Designing a minibinder against S-adenosylmethionine decarboxylase proenzyme

The surface this minibinder covers on S-adenosylmethionine decarboxylase proenzyme is a face of beta strands and their adjoining loops, where serines and histidines are interspersed with hydrophobic side chains. The binder has 76 residues and lays its second helix across these strands, with a little help from its first. Nothing here has been measured: the structures and all changes in binding are computed predictions.

Target sequence: MGIHIIAEFLGVSPEKISKVEKLREILDRVVAKSNLHVISSSFHQFEPYGVSAVYLLSESHLSIHTWPEHSYAALDIFTCGKNGPAFKAFKLLVEELQPKTVKKKVIRREFLERKSGN

Starting binder sequence: GMSAEEKAEVEARERRELMRTLAANQALIAELERRLQDPGLSSSEQPKIFAQIMAIYYEMAEYIFEFNMRKEARAQ

Backbone model:
Amino acid sequence: MGIHIIAEFLGVSPEKISKVEKLREILDRVVAKSNLHVISSSFHQFEPYGVSAVYLLSESHLSIHTWPEHSYAALDIFTCGKNGPAFKAFKLLVEELQPKTVKKKVIRREFLERKSGN
Amino acid sequence: GMSAEEKAEVEARERRELMRTLAANQALIAELERRLQDPGLSSSEQPKIFAQIMAIYYEMAEYIFEFNMRKEARAQ
Repeated sequence: MGIHIIAEFLGVSPEKISKVEKLREILDRVVAKSNLHVISSSFHQFEPYGVSAVYLLSESHLSIHTWPEHSYAALDIFTCGKNGPAFKAFKLLVEELQPKTVKKKVIRREFLERKSGN
Repeated sequence: GMSAEEKAEVEARERRELMRTLAANQALIAELERRLQDPGLSSSEQPKIFAQIMAIYYEMAEYIFEFNMRKEARAQ
């Protein structure tokens, strides 16, 4: 089973989400503390502000897109496993980014190509 | 069902296939990232190229999810 968290953070301080350098420090800390294993990551700096970031994980992925001009971030965390690292990563992102409001949706995903007789 | 040896052989084959697929996709990402660093690239094209990188990441993430789920299913 996979856990997929889709969330919007409202009222995030722009200084935390405007530039790649700061956001990378935050995200690297979050994934490390969540026991997520990074295969690769890519970041893009929008001008004058705003970041898109994606992490490929051994457990699947994490992504975030920021709009500092609206104090807003959209994030997507997907991991394998029940009681999984996705909830821990989400909690740590809330602690790091300190949003005033969070909109969250949790989707449980099953792999439908399982062999007969499992 | 499969023996422990057979399960290990299937997992090893699937892992090799996954690694080969990830390597090919990472090469595509590297080319796209090189384009993002081209000083001749217009600022209106940058978001389009990064969206392509994102799509490749999501595709790779799906392959990883499938690999992990097949492995989990065999362990039951």

Each mutant is built on the working design, the best so far, and compared with it. All swaps are in the binder.

We begin with Glu33Asn + Tyr58Lys + Ala61Gly. In the starting binder, Glu33 hydrogen-bonds to target Ser42, Tyr58 lies against target His61 and hydrogen-bonds to Ser63, and Ala61 touches target Ser60 and His61. Predicted affinity decreases. The lysine forms a salt bridge with target Asp76 and the glycine backbone bonds to target Ser60, but the asparagine finds no lasting partner, and binder Tyr57 loses its bond to the backbone of target Ser42. The losses around that serine may outweigh the gains.

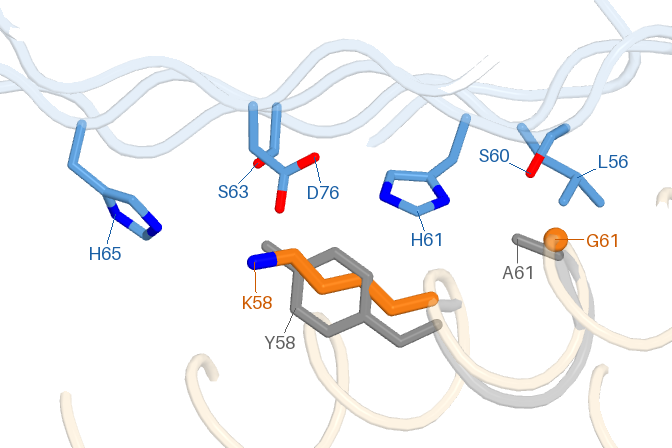
Tyr58Lys and Ala61Gly, with old side chains in gray, new ones in orange, and target residues including Ser60, His61 and Asp76 in blue. In every panel, a dashed line is a polar contact in that particular model; the discussion ignores those that don't recur across predictions.

Tyr58Lys + Glu62Tyr + Arg70Trp replaces the same tyrosine and two charged residues. Binder Glu62 pairs with target Arg109, while binder Arg70 rests on target Phe111 and pairs with Glu113. The combination is predicted to be strongly deleterious. The binder can no longer be placed reliably, so blaming the removed charge pairs is only a guess.

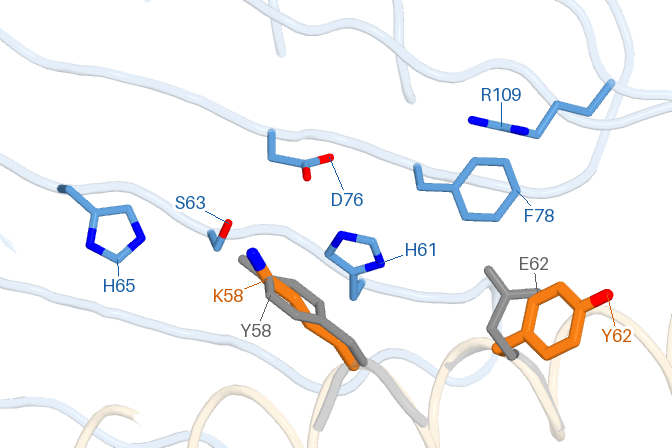
Tyr58Lys and Glu62Tyr, with target His61, Asp76, Phe78 and Arg109.

In Met54Val + Tyr57Thr + Glu66Asp, the original methionine touches target Val54 and His65, and the glutamate touches target Phe111. The tyrosine spans two target strands, hydrogen-bonding to Ser40, Ser41 and Ser42 and covering Val54 through Leu56. Here predicted affinity decreases. The threonine reaches only target Val54 and Leu56, and the valine and aspartate merely graze the surface. Shortening all three side chains probably leaves the interface underfilled.

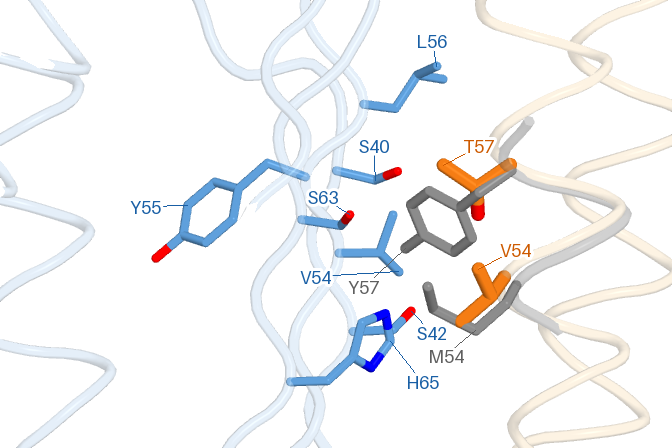
Tyr57Thr and Met54Val, with target Ser40, Ser42, Val54, Leu56 and His65.

Met54Trp changes only the methionine over target Val54 and His65. Predicted affinity decreases sharply. The tryptophan keeps both partners and adds target Ser52, but binder Phe50 comes away from target Ser42 and Ser52, and binder Tyr57 loses a hydrogen bond to target Ser42. The rigid indole seems to make room for itself at its neighbors' expense.

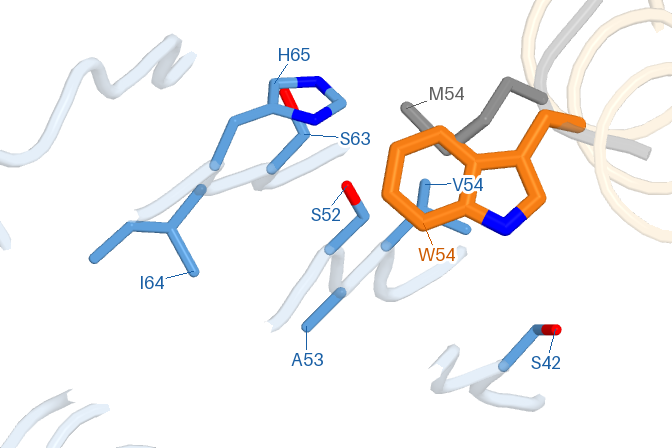
Met54Trp, with target Ser42, Ser52, Val54 and His65.

Phe50Trp + Met54Asp + Glu72Ala again replaces that methionine, along with a phenylalanine seated on target Ser42, Phe43, His44 and Ser52, and a glutamate that brushes target Met1. This mutant is predicted to be deleterious. The binder docks differently, with the aspartate paired to target Lys105 and neither the tryptophan nor the alanine in stable contact. A charge in a packed position, a larger ring, or both may disfavor the original arrangement.

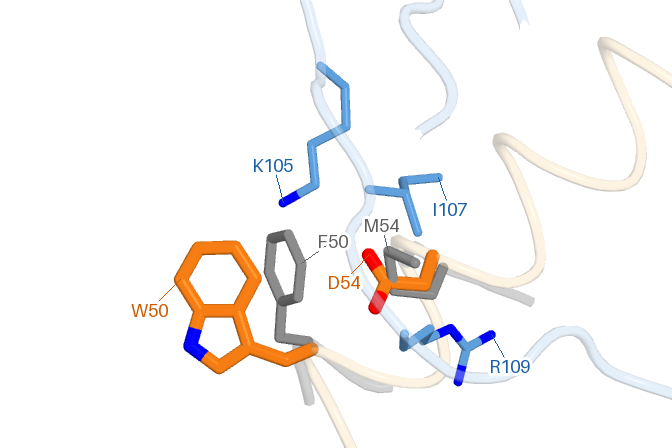
Phe50Trp and Met54Asp, with the old binder laid onto the new pose, and target Lys105, Ile107 and Arg109.

Tyr58Lys now comes by itself, removing the ring that sits on target His61 and bonds to Ser63. The result is a decrease in predicted affinity. The lysine only skims target His61, Ser63 and Asp76, so it apparently gives up the tyrosine's contacts without securing a salt bridge in return.

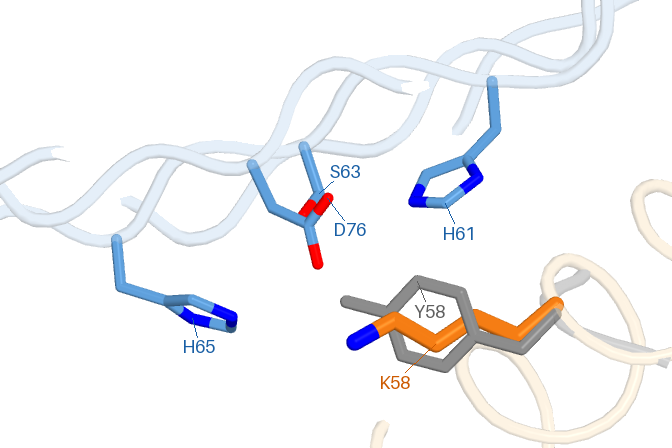
Tyr58Lys, with target His61, Ser63, His65 and Asp76.

Next is Ile29Pro + Met60Leu + Glu66Asp. The isoleucine, in the first helix, just reaches target Ser42, the methionine lies on target Leu56, and the glutamate on target Phe111. Together the swaps are predicted to be deleterious. Leucine and aspartate preserve the packing, and the aspartate adds a salt bridge to target Arg114, but binder Tyr57 loses its hydrogen bonds to target Ser41 and Ser42. Proline lacks the amide hydrogen a helix relies on and may distort this region.

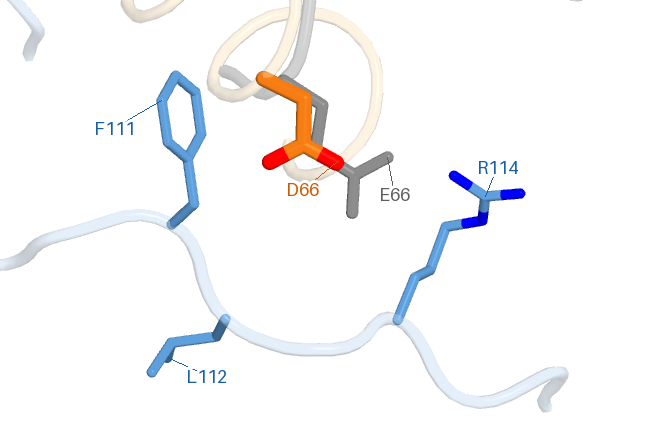
Glu66Asp, with target Phe111, Leu112 and Arg114.

Tyr58Gln + Ala61Leu + Glu62Gln alters the middle of the interface: the tyrosine on target His61 and Ser63, the alanine against target Ser60 and His61, and the glutamate paired with target Arg109. There is a large decrease in predicted affinity, and no dependable binding arrangement emerges. Leucine may be too bulky where the helix runs close to the target, though the other swaps could matter as much.

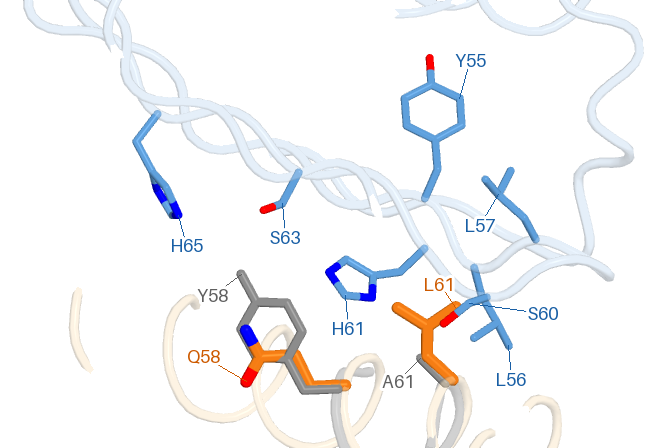
Ala61Leu and Tyr58Gln, with the mutant laid onto the earlier design's pose, and target Leu56, Ser60, His61 and Ser63.

Pro47Arg + Tyr58Lys + Glu66Asp replaces a proline touching target Phe46, the tyrosine on target His61 and Ser63, and the glutamate on target Phe111. Predicted affinity increases, and this becomes the working design. The arginine stays on target Phe46, the lysine touches target His61 and pairs with Asp76, and the aspartate makes little contact. Binder Leu36 and Gln46 gain packing and a hydrogen bond, respectively, with target His44, and binder Phe50 reaches target Ala53, although binder Tyr57 loses its bond to target Ser40. Since the lysine alone was unfavorable, replacing the proline may let the helix settle better, but that swap is not isolated.

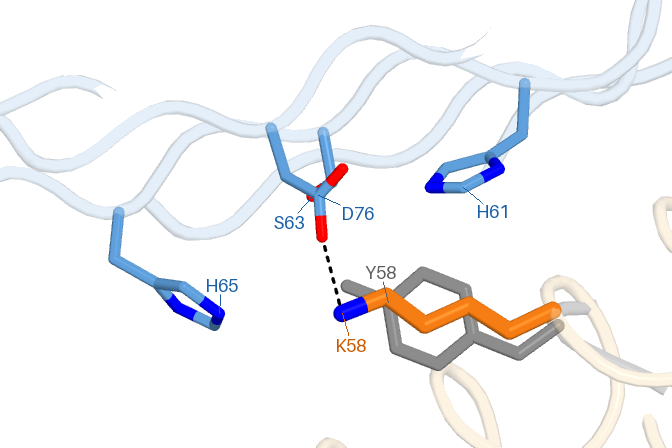
Tyr58Lys in the triple mutant, with target His61, Ser63, His65 and Asp76.

Asn68Thr removes an amide that hydrogen-bonds to the backbone of target Ser58 and lies against Cys80. It is predicted to be deleterious. The threonine bonds to target Glu59 instead, while binder Met69 loses target Met1 and Cys80. Asparagine's reach probably holds this end of the helix in better register.

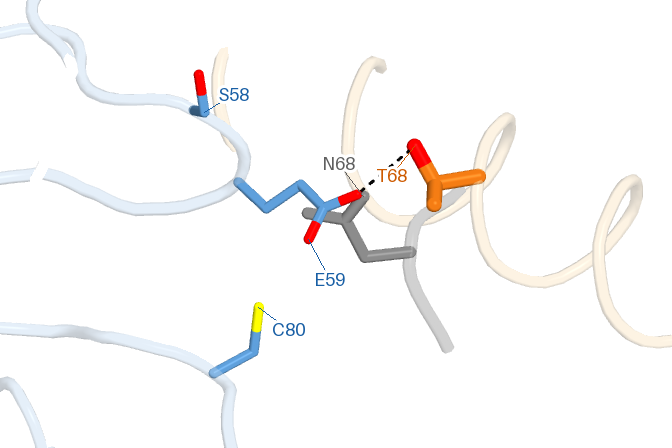
Asn68Thr, with target Ser58, Glu59 and Cys80.

Leu36Phe + Met60Val + Phe65Val changes the leucine on target His44, the methionine on target Leu56, and the ring nestled among target Met1, Gly2, Phe78 and Cys80. Predicted affinity decreases greatly, and the binder's position becomes uncertain. Valine is short and a poor helix former, which could matter, but there are no reliable contacts to confirm it.

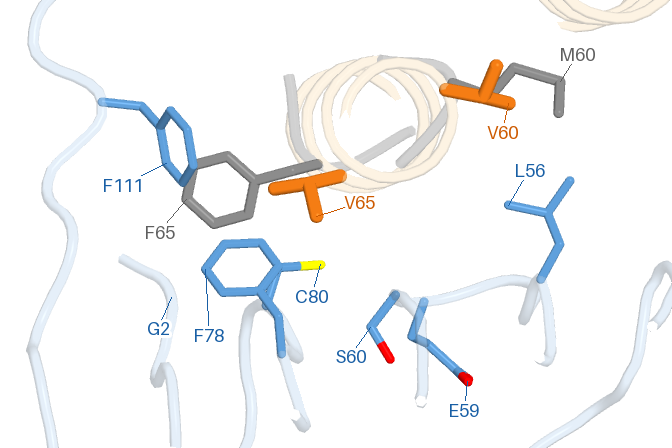
Phe65Val and Met60Val, with target Gly2, Leu56, Phe78 and Cys80.

Ala61Gly, on its own, takes away the methyl group facing target Ser60 and His61. The swap is predicted to be beneficial and joins the working design. The glycine backbone hydrogen-bonds to target Ser60, while binder Phe65 loses its contact with target Met1. Glycine usually costs helix stability, but here it seems to allow a closer approach. The same bond appeared in the first mutant, where the accompanying swaps presumably masked its value.

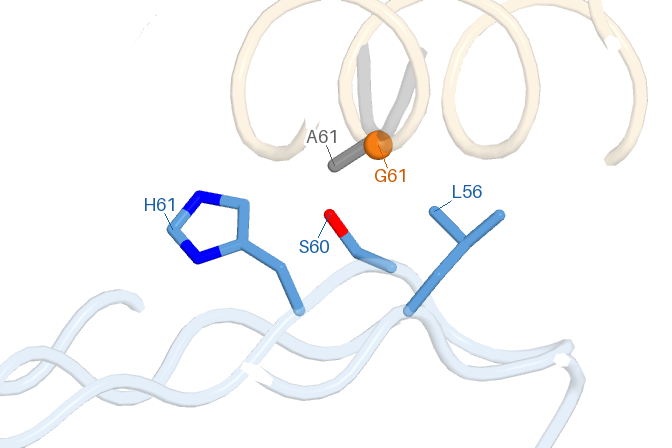
Ala61Gly, with target Leu56, Ser60 and His61.

In Ile64Ala + Phe65Thr + Ala73Tyr, the outgoing isoleucine covers target Leu56 and Ser58, the phenylalanine meets target Gly2, Phe78, Cys80 and Arg109, and the alanine grazes target Phe111. The set is predicted to be strongly deleterious. The threonine keeps target Cys80 and bonds to the backbone of Glu59, but the new alanine scarcely reaches target Ser58 and the tyrosine has no consistent partner. Binder Gly61, Asn68 and Arg70 also lose contacts, suggesting that the two large hydrophobic side chains help seat this whole stretch.

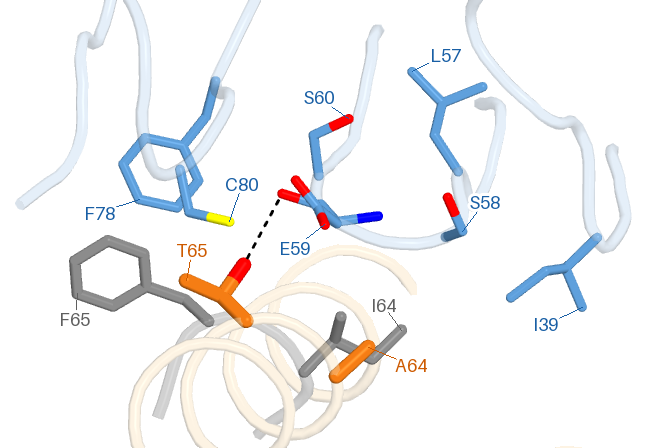
Phe65Thr and Ile64Ala, with target Ser58, Glu59, Phe78 and Cys80.

Ile29Val + Ser43Tyr + Tyr57Thr replaces an isoleucine and a serine that lightly touch target Ser42 and Phe46, respectively, and the tyrosine that spans the strands and bonds to target Ser41 and Ser42. Predicted affinity increases, so all three swaps are carried forward. The new tyrosine lies against target Phe46, the threonine keeps target Val54 and Leu56, and the valine stays peripheral. Binder Lys58 gains a hydrogen bond to target Ser63. These gains may outweigh the old tyrosine's bonds, but Tyr57Thr also appeared in an unfavorable mutant, and no single swap can take the credit.

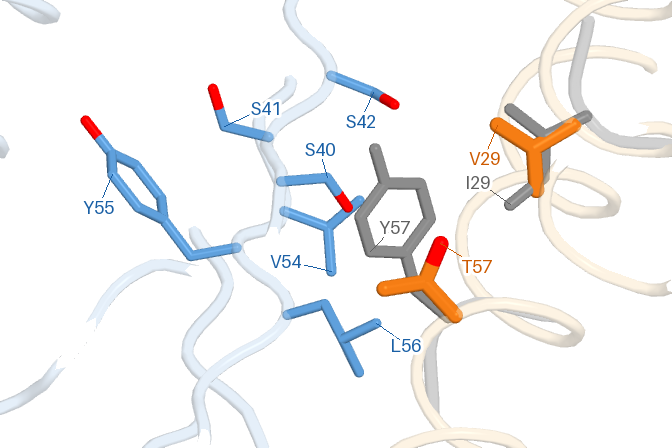
Tyr57Thr and Ile29Val, with target Ser40, Ser42, Val54 and Leu56.

Leu36Phe + Phe65Tyr + Arg70Gln involves the leucine on target His44, the ring beside target Phe78 and Cys80, and the arginine on target Phe111. A large decrease in predicted affinity follows. The new residues retain those partners, and the tyrosine bonds to the backbones of target Gly2 and Arg109. However, binder Gln46 loses its bond to target His44, and binder Phe50 loses target Ala53 and Val54. The larger binder residue at 36 may be disturbing its neighbors.

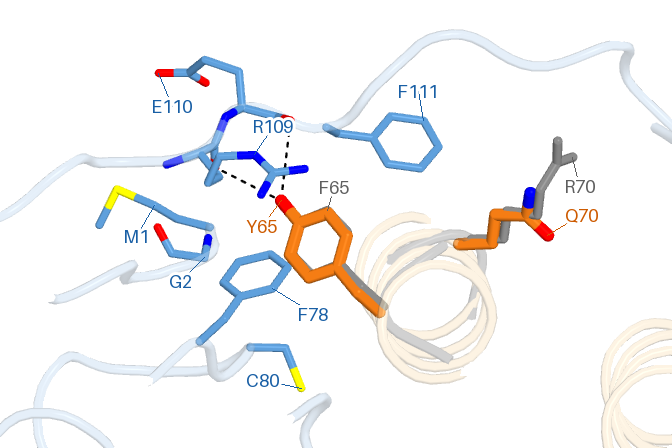
Phe65Tyr and Arg70Gln, with target Gly2, Phe78, Arg109 and Phe111.

Phe65Tyr alone adds a hydroxyl to the ring among target Gly2, Phe78, Cys80 and Arg109. It is predicted to be neutral, and the working design keeps phenylalanine. The ring packs much as before, with a hydrogen bond to the backbone of target Arg109 replacing the packing there. The previous mutant's loss therefore probably arises from its other swaps or their combination with this one.

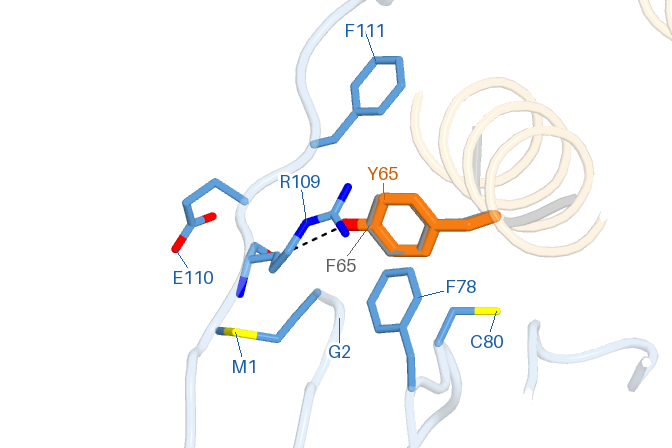
Phe65Tyr, with target Gly2, Phe78, Cys80 and Arg109.

The best design overall carries Ile29Val + Ser43Tyr + Pro47Arg + Tyr57Thr + Tyr58Lys + Ala61Gly + Glu66Asp. Its predicted affinity is far above that of the start, and its interface is modelled with confidence.

Final binder sequence: GMSAEEKAEVEARERRELMRTLAANQALVAELERRLQDPGLSYSEQRKIFAQIMAITKEMGEYIFDFNMRKEARAQ

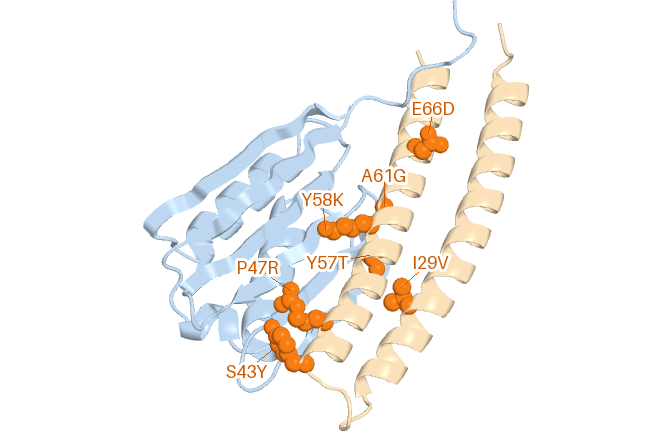
The final complex, with the target pale blue, the binder pale orange, and side chains that differ from the start as orange spheres.

For this target, the predictions favor a helix anchored by aromatic rings at binder position 50, over target Ser42 through His44, and at 65, against target Phe78 and Cys80. Phenylalanine suits both, and tyrosine does about as well at 65. Between them, they favor flexible methionine at binder 54, hydrophobic side chains at binder 60 and 64 over target Leu56, and glycine at binder 61 beside target Ser60. Binder Asn68 supplies a bond to the target backbone, and binder Glu33 and Glu62 keep their polar partners, target Ser42 and Arg109. Binder Tyr43 and Arg47 on target Phe46, binder Thr57, and binder Lys58 beside target Asp76 are supported only in combinations.

The predictions argue against tryptophan at binder 54 and threonine at 68. Less certainly, because the swaps came in groups, they disfavor a short or charged side chain at binder 54, added bulk at 36 or 61, small residues at 64 and 65, and proline within the first helix.